# Designing a minibinder for CoA pyrophosphatase

Our target is CoA pyrophosphatase from Ignavibacteria bacterium.

Target sequence: MQDNKNKIEIIKFISERLKSHLPGREAQIKMAPSIDGQLIRGFDAPKNARASSVLLLLFPNHDDSDLSILFTLRSNNLNSHSGQISFPGGRKEKHETLIETALRETREEIGIETSGIQILGKLSTLYVPPSNAIIHPFVAYLDYLPETKPNQNEVVEVFPVSLNYFFENQYEKEVWGYNGYNMVVPLWKVHKTTPLWGATAMILMEFLTLLKE

Starting binder: MAEKVTEEEVRSILLGFAWGGVDVAEYLEEVFSHIFSRAPSFSDDQLRELREKYEAFLADPDSPRGKAFAEQMSTPKGTFKYLAEILTIAAEN

Computed backbone of the complex, before any changes:
Amino acid sequence: MQDNKNKIEIIKFISERLKSHLPGREAQIKMAPSIDGQLIRGFDAPKNARASSVLLLLFPNHDDSDLSILFTLRSNNLNSHSGQISFPGGRKEKHETLIETALRETREEIGIETSGIQILGKLSTLYVPPSNAIIHPFVAYLDYLPETKPNQNEVVEVFPVSLNYFFENQYEKEVWGYNGYNMVVPLWKVHKTTPLWGATAMILMEFLTLLKE
Amino acid sequence: MAEKVTEEEVRSILLGFAWGGVDVAEYLEEVFSHIFSRAPSFSDDQLRELREKYEAFLADPDSPRGKAFAEQMSTPKGTFKYLAEILTIAAEN
Repeated sequence: MQDNKNKIEIIKFISERLKSHLPGREAQIKMAPSIDGQLIRGFDAPKNARASSVLLLLFPNHDDSDLSILFTLRSNNLNSHSGQISFPGGRKEKHETLIETALRETREEIGIETSGIQILGKLSTLYVPPSNAIIHPFVAYLDYLPETKPNQNEVVEVFPVSLNYFFENQYEKEVWGYNGYNMVVPLWKVHKTTPLWGATAMILMEFLTLLKE
Repeated sequence: MAEKVTEEEVRSILLGFAWGGVDVAEYLEEVFSHIFSRAPSFSDDQLRELREKYEAFLADPDSPRGKAFAEQMSTPKGTFKYLAEILTIAAEN
């Protein structure tokens, strides 16, 4: 009973914060990799950029009184190994809204029922030059632990991370390097094989920054 | 003194990978195409050997060479190292 009231208060807080001034690019770039002090570039989307949506889904974990965020470990076709940790999501199709894209991709990739998902708000967009994609992140809430059925053609694994983990643990910086090209990579080690880094980490940092202020 | 891959081009390509959302196979094909379009007669044995590692994986991922490549590419750190090695050699020609 008291835990339900705390969750309602947290969701109200998150919803109100999402209506305020978003932290934006200044927060996102804290998780941006750099090479020899030069940050990643190309933040302005061209006219032909393709719209994409992702879903930052909050939910109560079965054994956790706090909220968790749902992540995917995506397949890549190179060798059946995991490619990237990301939020559920994908490209917008014709005749759907950006929210409908996020929900459809979530259903297709991780097999959950989406009718109970409450959209709390939207974070700042992020242009990703290699894919020529503008990512529209939506923050959402489901008031129960979802039953997942990962689509093995899209994802290797679906896993939760406690929201409190991110408040209790600072991100790390690793150096990935070869012969004078050293990339400084801000990351979280939330999975035993694959770090949370890059564009997904940049989106998450804006969300975490929003909640800390 | 043909068209060289410049240090700024190497940095730009590596920074593209740094976004972390790329299809690794598609990205590798684009990188190799970029390099060899600049110097179609390029004959550096080290660069050819690196390309052959990738091609051996494509031909038979379960071979010893294919498994070794897959292991290196199984992490973003290993992938970055492979890309940086290719690009460094291409820039030195």

Every structure and outcome here is a computed prediction, with no measurement of binding behind it.

## Step 1: R11Q, L15I, M73F and P76A

We always change the best binder so far, the template, which for now is the starting design. Its R11 and L15 lie against target I35 and Q38, with R11 also salt-bridging to D36 and L15 reaching I40. Binder M73 meets target L78, and P76 meets target W176, P195 and W197.

This variant comes out far behind in the prediction. The salt bridge disappears, along with the contacts to target I40 and P195. Those losses probably add up, though we cannot separate them.

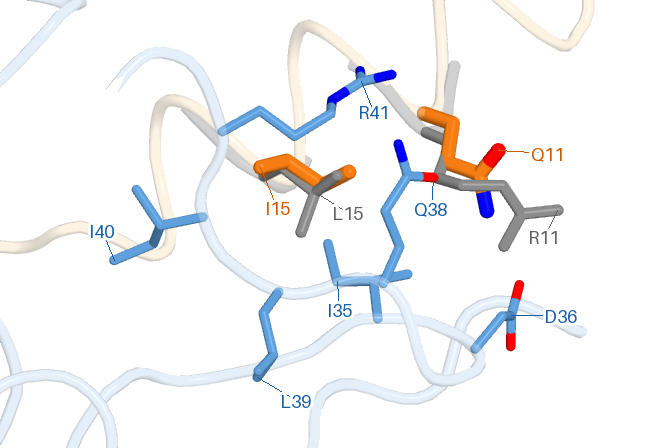
L15I and R11Q near target I35, D36, Q38 and I40, with old side chains gray, new ones orange and target residues blue. Here and below, any dashes link polar atoms that lie close in one sampled model; only those that persist from model to model count as bonds in the text.

## Step 2: A18M, W19V, M73S and K81Q

In the binder's first helix, A18 touches target P33 and M183, while W19 sits among target I40, F43, L126 through P130, and M202. Binder M73 and K81 rest on target L78 and Y178, respectively.

The prediction puts this set far behind. The binder shifts, and of the tryptophan's packing partners, valine keeps only V128. Losing the large ring is a likely cause, although binder S73 and Q81 also make only faint contact.

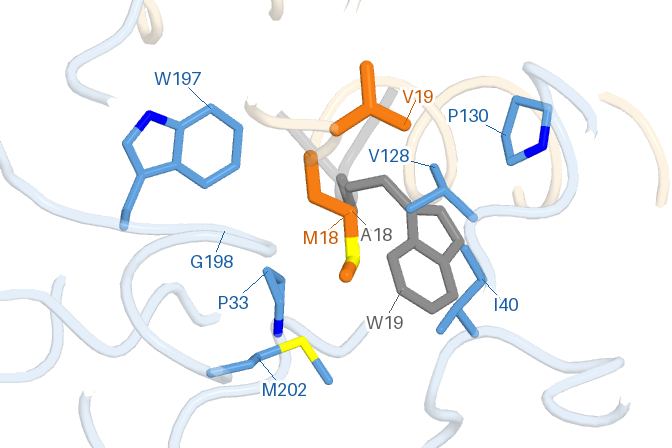
W19V and A18M with target P33, I40, V128, W197 and M202.

## Step 3: L14F, G16N, W19Y and S74Q

What about another aromatic in place of W19? Alongside it we change binder L14, which lies on target I35 and Y181, and G16 and S74, which graze target P130 and the H81–S82 pair, respectively.

We come out far behind, again with a shifted pose. Tyrosine keeps target I40, V128 and M202 but loses the other partners, including a backbone hydrogen bond to A199. It may fill the site less well than tryptophan, though the accompanying changes could share the blame.

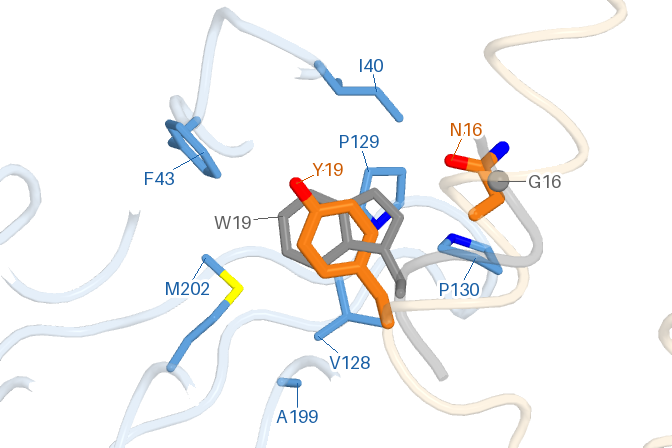
W19Y and G16N with target I40, F43, V128, P130 and M202.

## Step 4: K81L

Now take a single change, in binder helix 5, where K81 leans on target Y178.

The prediction is about level, so the template stays. Leucine also packs against Y178, suggesting that the ring mainly uses the hydrocarbon part of lysine and has little need for its charge.

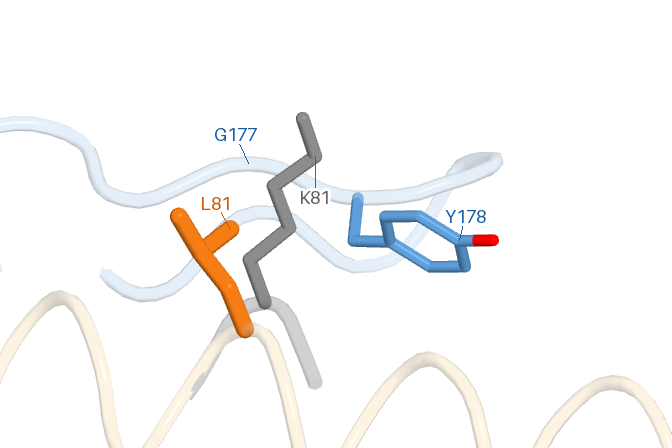
K81L beside target G177 and Y178.

## Step 5: K53S

Binder K53, in helix 3, makes no consistent contact with the target.

Serine comes out behind, and we keep lysine. The new residue has no steady partner either, and the small contact changes elsewhere don't clearly explain the result.

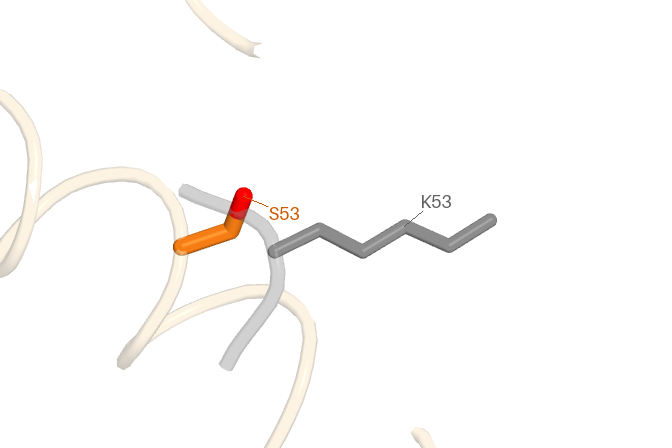
K53S, with no target residue close enough to draw.

## Step 6: L14Y, A25T, A84L and E85S

Binder L14 touches target I35 and Y181, and A25, in helix 2, touches target L78. In helix 5, A84 and E85 both sit against target Y178.

Together these changes fall far behind, and the binder can no longer be placed with confidence. Three of them add bulk at existing contacts, so crowding is plausible, but we have no reliable structure to check.

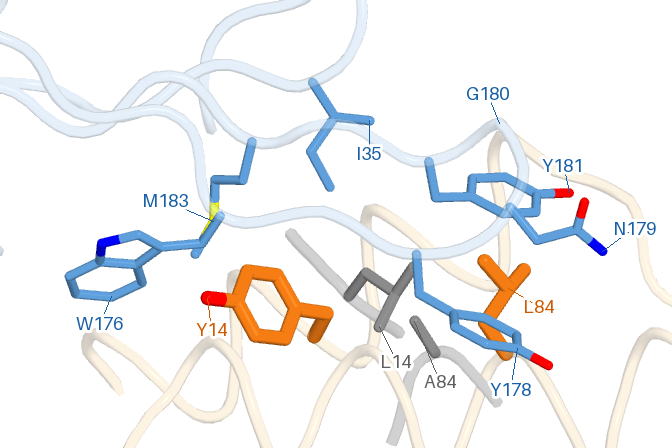
L14Y and A84L laid onto the template's pose, near target I35, Y178 and Y181.

## Step 7: Y54F, S74N, P76W and E85M

Here binder Y54 contacts target L78, and S74 brushes target H81 and S82. Binder P76 nestles against target W176, P195 and W197, with E85 on target Y178.

The variant lands far behind in the prediction, without a dependable pose. One suspect is tryptophan replacing a compact, rigid proline beside two large target rings, but this step doesn't isolate it.

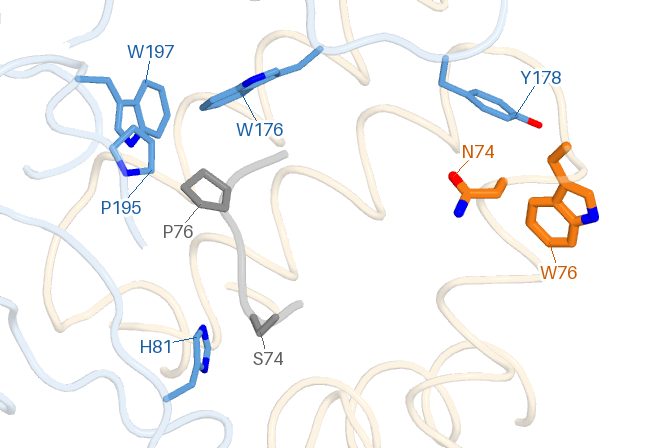
P76W and S74N laid onto the template's pose, near target H81, W176, P195 and W197.

## Step 8: E7Y

Early in binder helix 1, E7 only skims target Y181.

Tyrosine comes out far behind, and the binder's placement becomes uncertain. So light a contact doesn't explain so large an effect. Evidently, putting one aromatic ring near another guarantees no predicted gain.

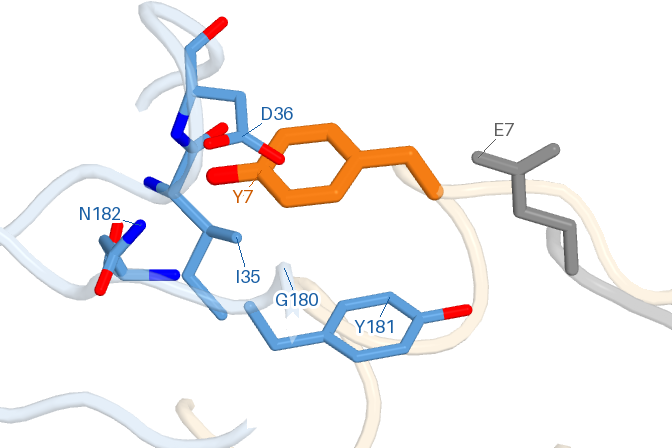
E7Y laid onto the template's pose, near target I35, D36 and Y181.

## Step 9: G20K

In the loop just after W19, binder G20 makes a backbone hydrogen bond with target Q84.

With lysine, the design drops far behind and has no trustworthy pose. Glycine fits tight spaces and allows unusual backbone angles, and a long, charged side chain may sacrifice either advantage.

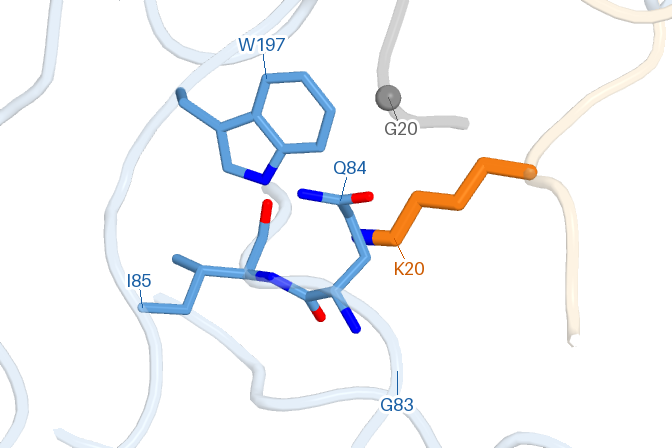
G20K laid onto the template's pose, near target G83, Q84, I85 and W197.

## Step 10: G21D

The next binder residue is another glycine, G21, in faint contact with target Q84.

Aspartate comes out ahead in the prediction, and G21D joins the template. D21 packs against target V128, and both it and binder V22 now make backbone hydrogen bonds with Q84. A better-seated loop probably outweighs the contacts that helix 1 loses with target Q38, I40 and M183. Notice that no salt bridge appears, so we cannot assume the charge is responsible.

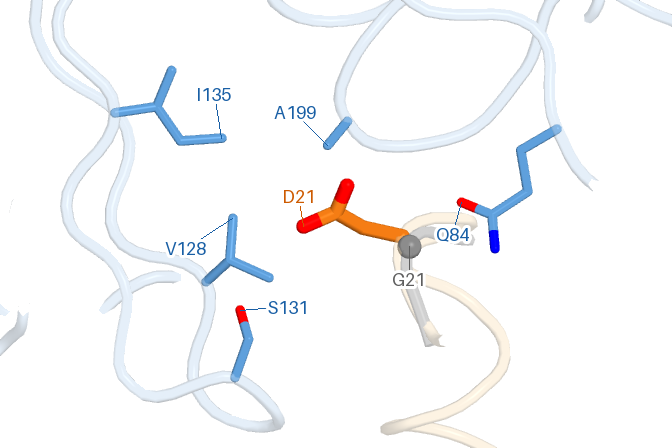
G21D with target Q84, V128, S131, I135 and A199.

## Step 11: S12E

On our new template, S12 in helix 1 has no regular target partner.

This one finishes roughly even, and we keep serine. Glutamate just reaches target Q38, apparently too lightly to matter.

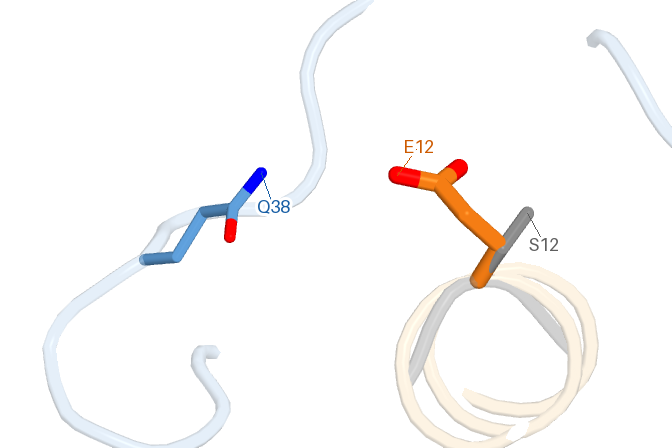
S12E beside target Q38.

## Step 12: D23E

Back in the binder's loop, D23 lies against target N77 and hydrogen-bonds to it.

The prediction leaves glutamate far behind, with no settled placement. The charge is the same and the side chain is just one carbon longer, which suggests that this position depends on precise reach and geometry.

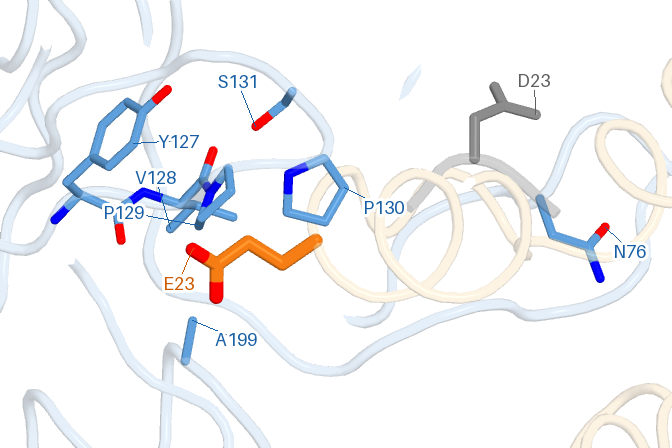
D23E laid onto the template's pose, near target N76, V128, P130 and S131.

## Step 13: R11L, S12E, K81L and T88V

In this template, R11 only grazes target D36 and Q38, and S12 has no steady contact. In helix 5, K81 rests on target Y178 and T88 on target N179.

The combination comes out ahead, and all four changes enter the template. L11 packs against target I35, E12 forms a salt bridge with target R41, and V88 meets target Y178, N179 and Y181, while L81 makes only light contact. Binder L15 also regains target I40, and W19 picks up target F43 and Y127.

Leucine plausibly suits the nonpolar I35, and exchanging threonine's hydroxyl for a methyl may suit the tyrosine rings. S12E and K81L were each about neutral alone, but E12 now has a new partner, so no single change gets the credit.

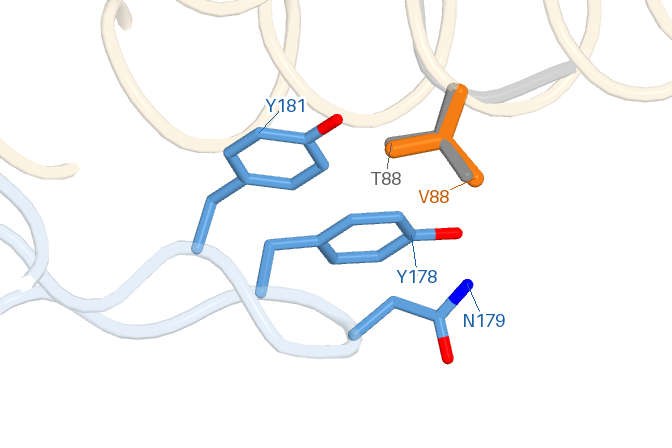
T88V with target Y178, N179 and Y181.

## Step 14: A18Y

Next to W19, the binder's small A18 sits against target P33.

Tyrosine ends up far behind in the prediction. It adds contacts with target M183 and W197, but binder W19 loses target Y127, D21 loses its hydrogen bond to target Q84, and V24 leaves target L78. The ring seems to win its own contacts by unseating its neighbours.

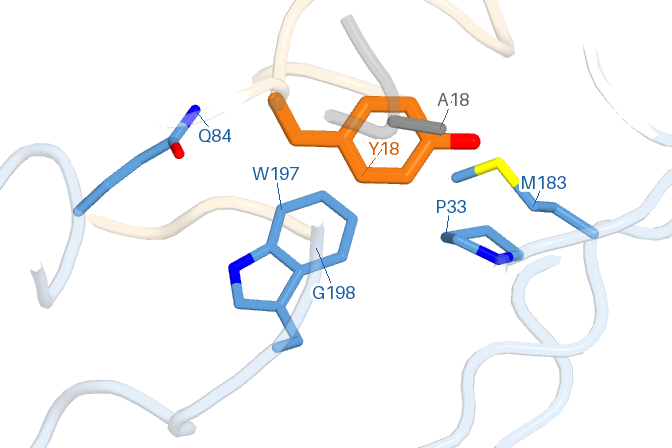
A18Y near target P33, Q84, M183 and W197, with the old binder laid onto the new pose.

## Step 15: G16I, W19V, F57L and F80W

Binder G16 brushes target P130, and W19 occupies its broad hydrophobic site. Binder F57 touches target L78, while F80 covers target W176, G177 and M183.

This set trails the template by a wide margin and yields no reliable pose. That fits the earlier replacements of W19, although each came with other changes.

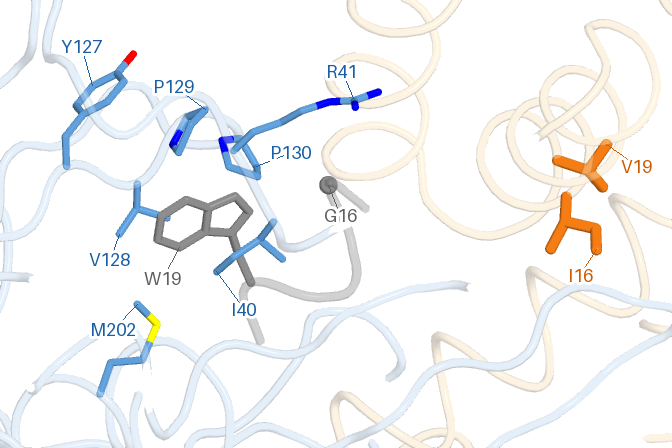
W19V and G16I laid onto the template's pose, near target I40, V128, P130 and M202.

## Step 16: S41A

Binder S41 lies in a loop with no lasting target contact.

Alanine comes out neither clearly ahead nor behind, leaving the template as it is. It finds no partner either, so the hydroxyl appears to matter little.

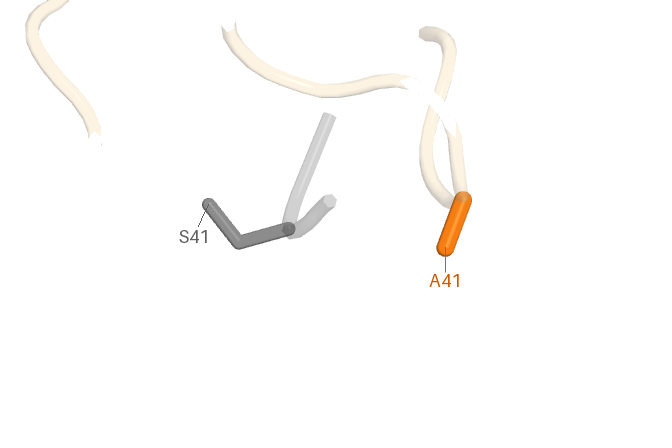
S41A, with the old binder laid onto the new pose and no target residue near enough to draw.

## Step 17: E7R, E12M, G20Y and E26M

Binder E7 skims target Y181, and E12 pairs with target R41. Binder G20 lightly touches target Q84, W197 and G198, while E26, in helix 2, has no regular partner.

The variant comes out far behind, and its pose is uncertain. Bulk at position 20 is a reasonable suspect, given G20K, but removing three negative charges, including the partner of R41, could also contribute.

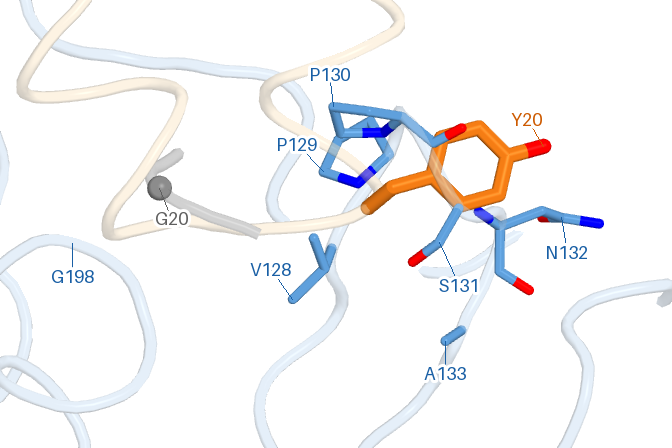
G20Y laid onto the template's pose, near target V128, P130, S131 and G198.

## The design and what this target wants

Our best design overall is: MAEKVTEEEVLEILLGFAWGDVDVAEYLEEVFSHIFSRAPSFSDDQLRELREKYEAFLADPDSPRGKAFAEQMSTPKGTFLYLAEILVIAAEN

It carries R11L, S12E, G21D, K81L and T88V, and comes out far ahead of the start in the prediction, with a confidently modelled interface.

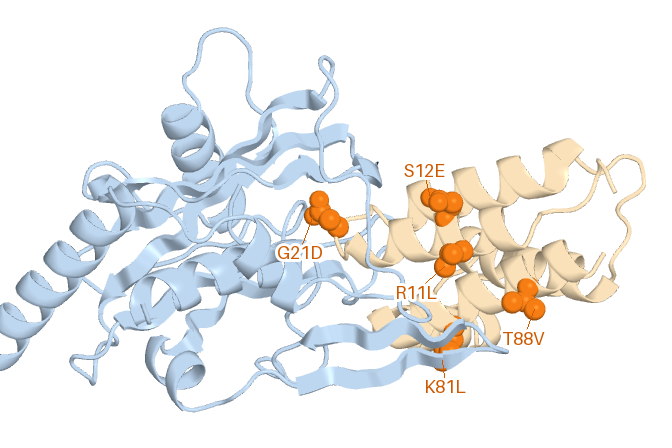
The whole final complex, with the target pale blue, the binder pale orange and side chains that differ from the start as orange spheres.

So what do the predictions favor? At the centre, they favor tryptophan at binder position 19, reaching target I40, F43, L126 through P130, and M202. Around it they prefer small residues, A18 and G20, and aspartates at 21 and 23, in a loop that hydrogen-bonds to target Q84 and N77.

The rest is largely nonpolar packing. In helix 1, binder L11 and L15 cover target I35, V10 and L14 meet target Y181, and F17 meets target M183 and W197, with E12 adding a salt bridge to target R41. Binder V24, A25, Y54, F57 and M73 surround target L78. In helix 5, compact P76, aromatic F80, small A84 and branched V88 line the target surface formed by W176, Y178, Y181 and W197. Most of these positions were never changed alone, so their individual preferences are less certain.

The predictions argue against adding bulk at 18 or 20, lengthening D23, and probably replacing W19. They also disfavor E7Y and K53S, so even a residue with little or no target contact may be worth keeping. Above all, they favor new contacts that leave W19 and the loop after it well seated.